Designing a minibinder against Lactobacillaceae ribosomal protein uL10

The chemical problem at this site was to cover a long strip of mostly hydrophobic helix surface while accommodating the lysines, arginine and aspartates along its edges. The target was large ribosomal subunit protein uL10 from Lactobacillaceae, and the binder was a 65-residue protein with two helices. All structures and binding effects here were inferred by computation, not observed.

Target sequence: MKKDVLEAKKQEVKKFADLLKNSKSAIVVNYRGLKVGQMTKLRKALYKASSSFHVVKNNILVRAANEVGYKGFEKFSKGPTAVAFATKDPIEPSKILLKMSKATKGVVEFKGGVIDGKMVPVKTIETYASLPSRKELLSTLANVLQDPIRKVALIVKAMAEKKSKAGNDAA

Starting binder: DDDDGDDGDERNLRAIRRIPRRTRRFIRTIRRLLRVLDNGEDGEAMAYLLIYQRIQRMRRFIPSV

The predicted pose of the binder on its target:
Amino acid sequence: MKKDVLEAKKQEVKKFADLLKNSKSAIVVNYRGLKVGQMTKLRKALYKASSSFHVVKNNILVRAANEVGYKGFEKFSKGPTAVAFATKDPIEPSKILLKMSKATKGVVEFKGGVIDGKMVPVKTIETYASLPSRKELLSTLANVLQDPIRKVALIVKAMAEKKSKAGNDAA
Amino acid sequence: DDDDGDDGDERNLRAIRRIPRRTRRFIRTIRRLLRVLDNGEDGEAMAYLLIYQRIQRMRRFIPSV
Repeated sequence: MKKDVLEAKKQEVKKFADLLKNSKSAIVVNYRGLKVGQMTKLRKALYKASSSFHVVKNNILVRAANEVGYKGFEKFSKGPTAVAFATKDPIEPSKILLKMSKATKGVVEFKGGVIDGKMVPVKTIETYASLPSRKELLSTLANVLQDPIRKVALIVKAMAEKKSKAGNDAA
Repeated sequence: DDDDGDDGDERNLRAIRRIPRRTRRFIRTIRRLLRVLDNGEDGEAMAYLLIYQRIQRMRRFIPSV
């Protein structure tokens, strides 16, 4: 009986250690007070983003983090804890979780996480979550590239008008 | 030939030289970061953030005409 419980706990630790090692990001949140319908909506949104959402006991998560080499992970693991693991886009789970946090007026609360294989504080996660979408970012990039080209063209035009005037005098 | 008109032309020439150099450096940096983003390389999230920050910096440096 004690032996069976220890083996199940070891397997659960290995599961989360593998998730932490293999994911592009792992975002730790407090989920206390999230209604069943809200939880279902959150799981569906994360699934569409190639991500998963796991409720996990704090001692399991801390042990898994230590196995992977994330020291000091226990500061993220106080109270009811869940983790979103991303396999495709390291930023998208943070955006989805921030959206749910705003929609629930703070019921979902960031505690910290791992992004790009590094432990990050809440402020960093909020910064990533607030970034524009990839489509919006690329659209803004295109606009920014046009501004310097337009400015160079105006300066070149002004110089050409002066050279034409000077050339007439020299001829 | 010590007239004030030549000062305006020199400022315009210096501005023209600065814009292509800054723009070329910006494009080179953005291409590198976009490659990290598209290929899913290590530091993908940081590359996304740096692209955003570089865009914002470029906007401040080149005001609208």

At the start, the binder's first helix lay along the target from M159 to R134. Its second helix ran back from the pocket around target P90, I91 and Y128 toward V144.

Round 1. I16→M/F26→K/A45→M/I62→M gave a large predicted loss against the starting design. No reliable pose emerged. Binder F26 had covered target L141, V144 and L145, a poor setting for a charge, and A45 had sat against target P90, I91 and Y128, where methionine may have been too long. I16 and I62 had touched target I155 and D147/P148, respectively. No single edit could be blamed.

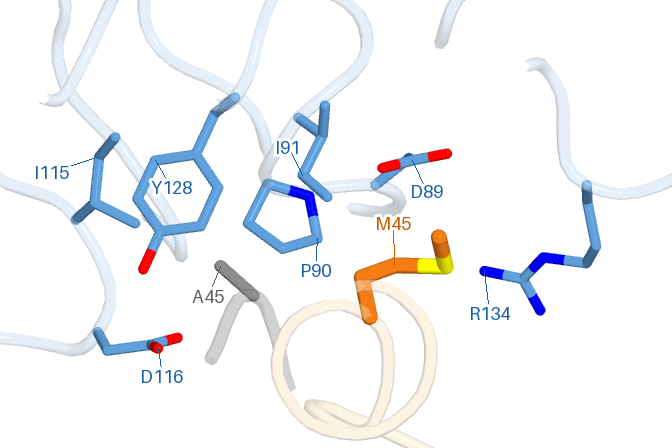
A45→M overlaid on the earlier pose near target P90, I91 and Y128, with the old side chain gray, the new one orange and target residues blue. The close-ups each come from a single predicted structure, whose polar contacts are dashed; the text counts only contacts that most of the models share.

Round 2. Y52→A ranked worse. The tyrosine had rested on target L131, P132 and L137, and the variant could not be placed with confidence. Removing the ring probably left that hydrophobic patch uncovered.

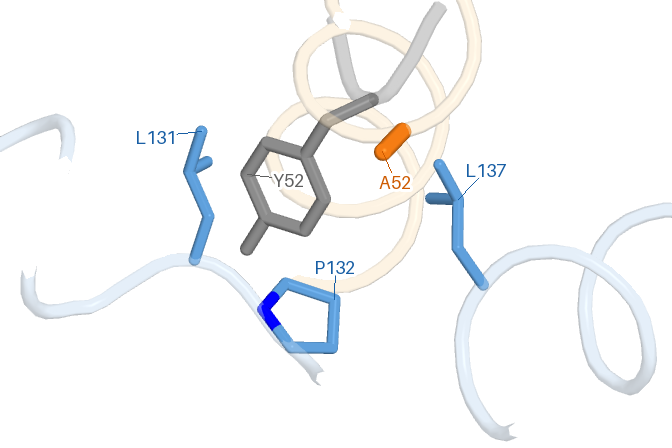
Y52→A overlaid on the earlier pose beside target L131, P132 and L137.

Round 3. With L34→F, predicted binding was improved, and this became the best design so far. Leucine had only grazed target L138, whereas phenylalanine packed against both L138 and R134. The larger ring plausibly filled a gap, and arginine's long side chain can be a good partner for an aromatic face.

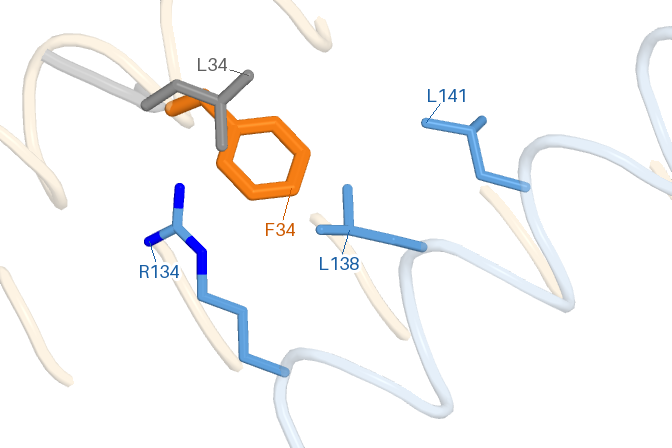
L34→F with target R134, L138 and L141.

Round 4. I51→V/I55→M ranked far worse than the best design so far. Binder I51 had only brushed target L137, while I55 had sat on L137, T140 and L141. The variant had no dependable pose, so the effects of shortening one side chain and unbranching the other could not be separated here.

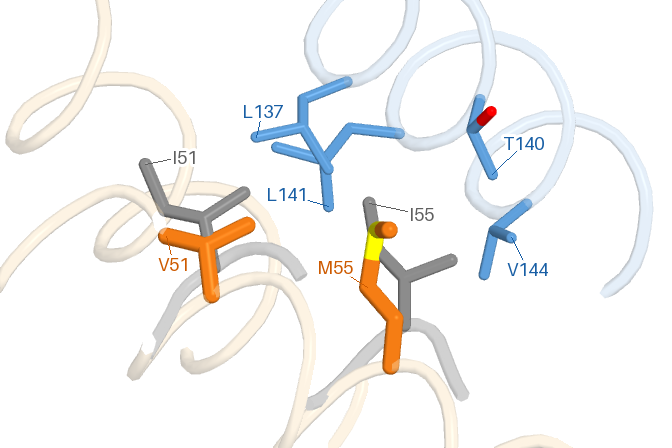
I51→V/I55→M with target L137, T140, L141 and V144.

Round 5. F34→M/L49→R brought a large predicted loss. Methionine kept target L138 but gave up R134, and arginine kept target Y128 but gave up L131. A new contact between binder V65 and target K151 did not compensate. Losing the ring, placing a charge on a nonpolar patch, or both could have been responsible.

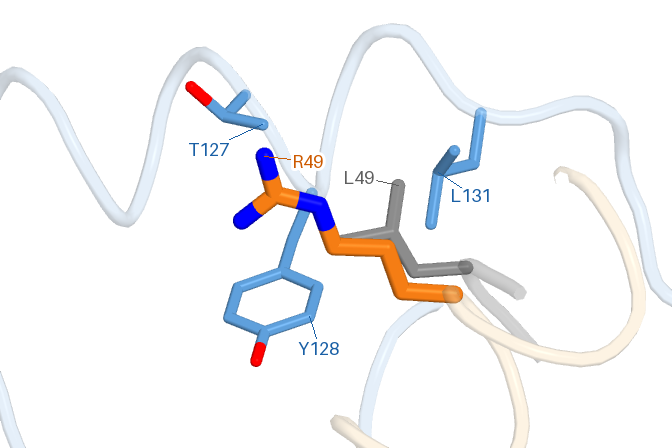
L49→R with target T127, Y128 and L131.

Round 6. Predicted binding was sharply reduced by E44→M. The glutamate had formed a salt bridge with target K24, packed against P90 and made a backbone hydrogen bond to D116. With methionine the pose became uncertain, perhaps because this version of the binder relied on the charge pair.

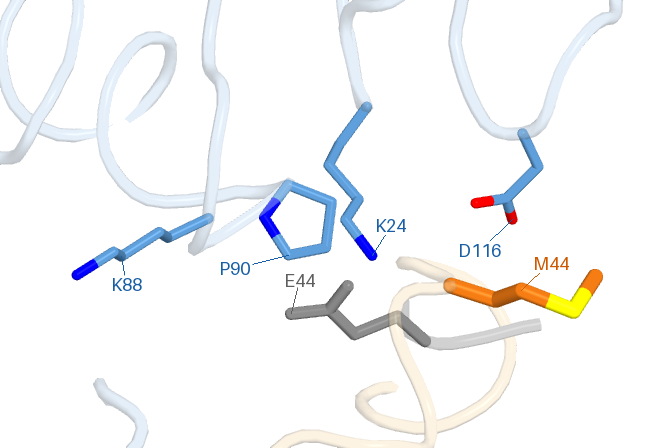
E44→M with target K24, K88, P90 and D116.

Round 7. L49→M ranked worse. Methionine retained leucine's contacts with target Y128 and L131 and even added T127, so the contacts did not explain the drop. The more compact, less flexible leucine may simply have fitted better.

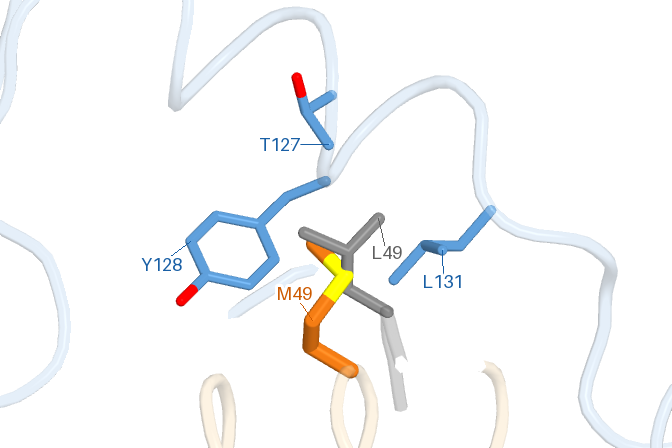
L49→M with target T127, Y128 and L131.

Round 8. N12→A left predicted binding essentially unchanged and was not kept. Asparagine had made no consistent contact, while alanine touched target M159. That small addition at the end of the interface apparently counted for little.

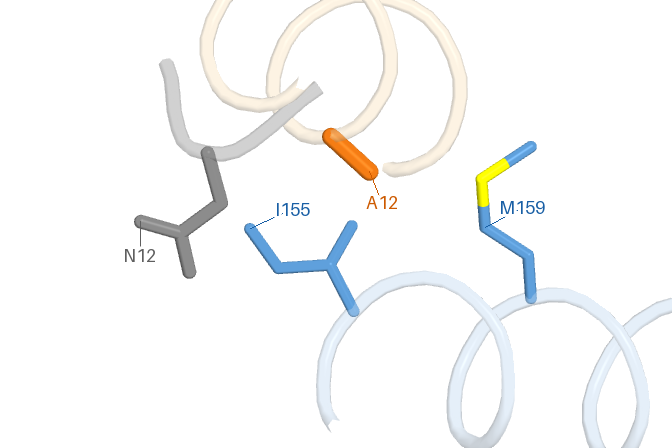
N12→A near target I155 and M159, with the old binder overlaid on the new pose.

Round 9. I51→M produced a predicted loss. Methionine packed against target L137 more fully than isoleucine had, but binder F34 lost its contact with target R134. The longer side chain may have disturbed the packing nearby.

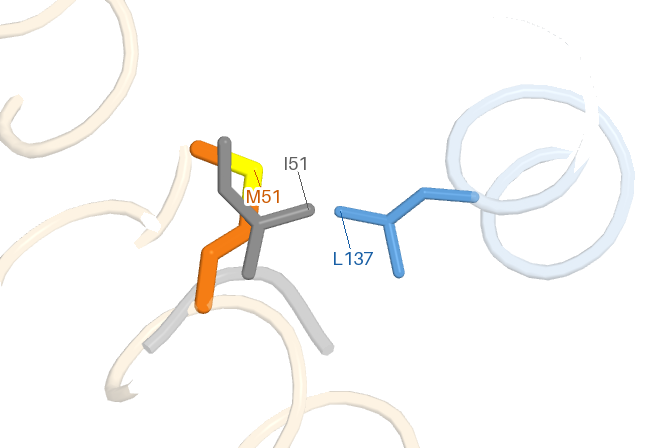
I51→M beside target L137.

Round 10. D38→Q/E44→R/A45→V/V65→F ranked worse. At binder position 38, a salt bridge to target R134 gave way to a backbone hydrogen bond, and R44 lost the bridge to target K24, packing on D116 instead. V45 added target I115, and F65 reached V144. The pose also shifted: binder F26 moved from target L141 and L145 toward V152 and V156, and binder I27 left L145. The lost charge pairs and the shift were both plausible causes.

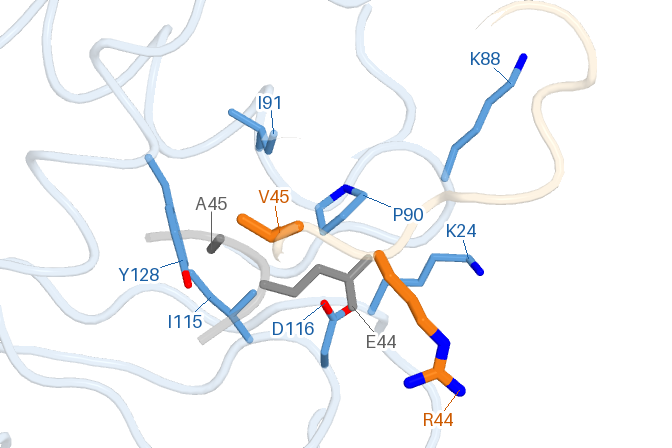
E44→R/A45→V with target K24, P90, I91, I115, D116 and Y128.

Round 11. I55→M on its own caused a large predicted loss. Methionine touched the same target L137, T140 and L141, and binder F34 gained L141, so the contacts offered no explanation. Isoleucine's branched shape may have mattered. This edit alone could have accounted for round 4.

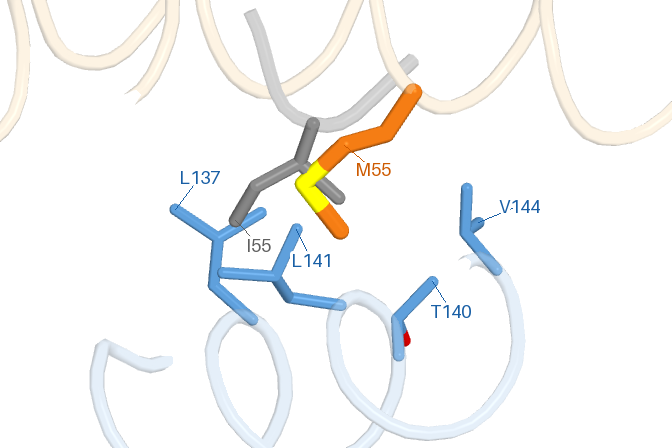
I55→M with target L137, T140, L141 and V144.

Round 12. R24→N/I30→D/E44→D/Y48→D ranked far worse. No trustworthy pose remained. Binder Y48 had packed against target I91, L131, R134 and L137 and hydrogen-bonded to the backbone from P132 to R134, a reach that aspartate could hardly match. D30 put a charge where isoleucine had skimmed target L141, and D44 shortened the partner of target K24. Binder R24 had made no lasting contact. The individual costs stayed unknown.

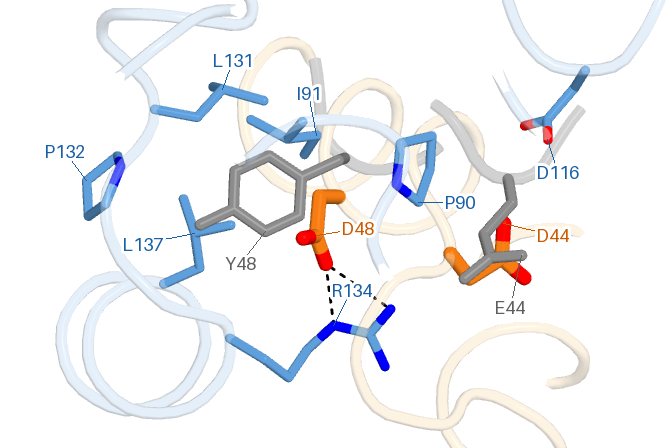
E44→D/Y48→D with target P90, I91, D116, L131, R134 and L137.

Round 13. E44→M/M58→F yielded a predicted gain and became the best design so far. F58 extended methionine's contact with target V144 to P148, where an aromatic ring could lie against the proline. M44 packed along target K24 in place of the salt bridge, keeping P90 and the backbone bond to D116. Binder G40 gained a backbone bond to target K24, and F34 reached target L137, while Y48 lost its bonds to target P132 and S133. Since E44→M alone had ranked far worse, F58 appeared to make the difference, although it was never tried with E44.

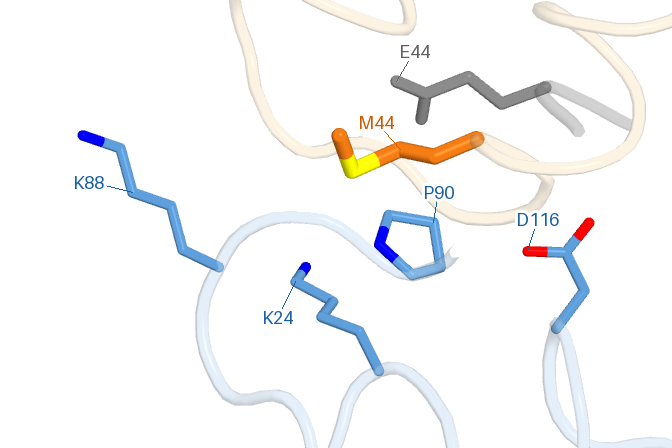
E44→M with target K24, K88, P90 and D116.

Round 14. Predicted binding was improved by N12→A/P20→I/M46→R/Y52→F, and all four edits were carried forward. F52 kept tyrosine's contacts with target L131, P132 and L137, suggesting that the hydroxyl was dispensable. R46 kept the backbone bond to target D116 and may have added attraction to its charge. A12 held target M159 but lost I155. I20 lost proline's contact with target V152, though removing a proline may have steadied the helix, and binder I16 moved from target V156 to V152. No edit could be credited alone.

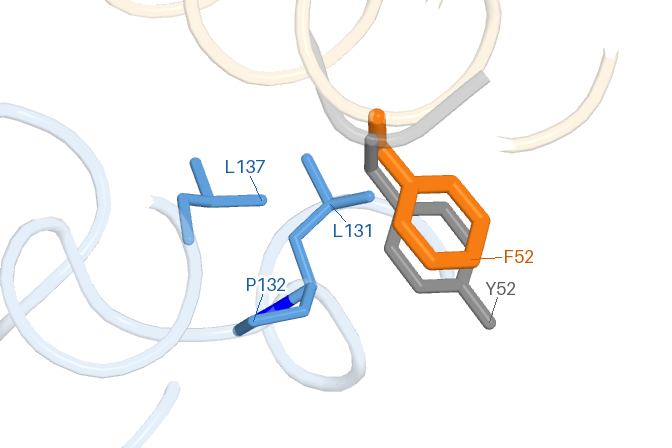
Y52→F with target L131, P132 and L137.

Round 15. A45→G/F52→Y ranked about the same and was not adopted. Glycine lost alanine's packing on target P90 and Y128 but kept the backbone bond to D116, while tyrosine covered the same patch as phenylalanine. Unless the edits offset each other, neither methyl nor hydroxyl mattered much.

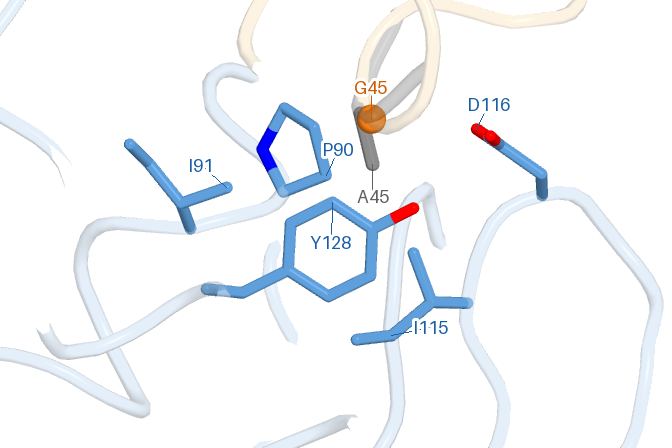
A45→G with target P90, I91, I115, D116 and Y128.

Round 16. M44→L/I51→F led to a large predicted loss. Leucine kept only target P90, losing K24 and the backbone bond to D116. F51 added target L141 to L137, but binder F34 lost L137, and binder L13 lost target M159. Weaker anchoring at 44, crowding at 51, or both may have been the cause.

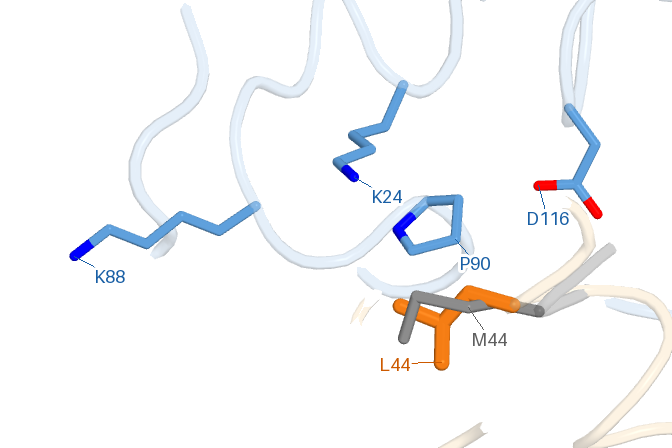
M44→L with target K24, K88, P90 and D116.

The best design overall came from round 14. It carried N12→A/P20→I/L34→F/E44→M/M46→R/Y52→F/M58→F, ranked far better than the start and had a confidently predicted interface.

Final binder: DDDDGDDGDERALRAIRRIIRRTRRFIRTIRRLFRVLDNGEDGMARAYLLIFQRIQRFRRFIPSV

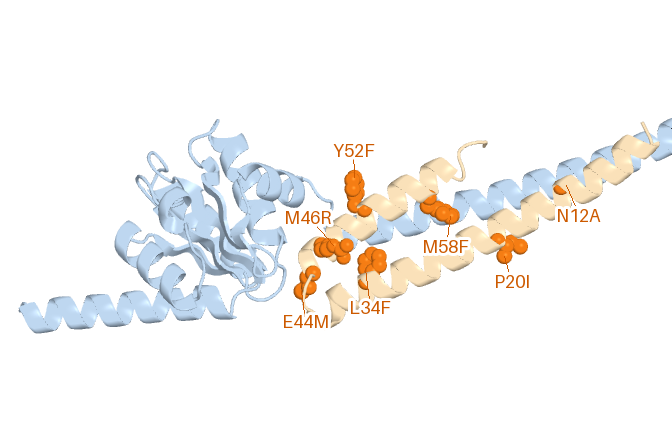
The final complex, with the target pale blue, the binder pale orange and side chains that differ from the start as orange spheres.

For this target, the predictions favored a continuous hydrophobic face. Binder L13, I16, I19, F26, I27 and I30 covered the target from L141 to M159. Aromatic rings suited binder position 34 against target R134 and L138, position 52 against L131, P132 and L137, and position 58, alongside M44, against V144 and P148. Binder Y48 bridged target I91 and L137, D38 paired with target R134, and the backbone at binder 44 to 46 bonded to target D116, with a small residue at 45.

The predictions also favored keeping branched L49, I51 and I55, since methionine ranked worse at each despite equal or greater contact. They argued against removing the ring at 52, replacing E44 with methionine in the absence of F58 and, less certainly because those edits came in groups, putting charges at 26, 30, 48 or 49.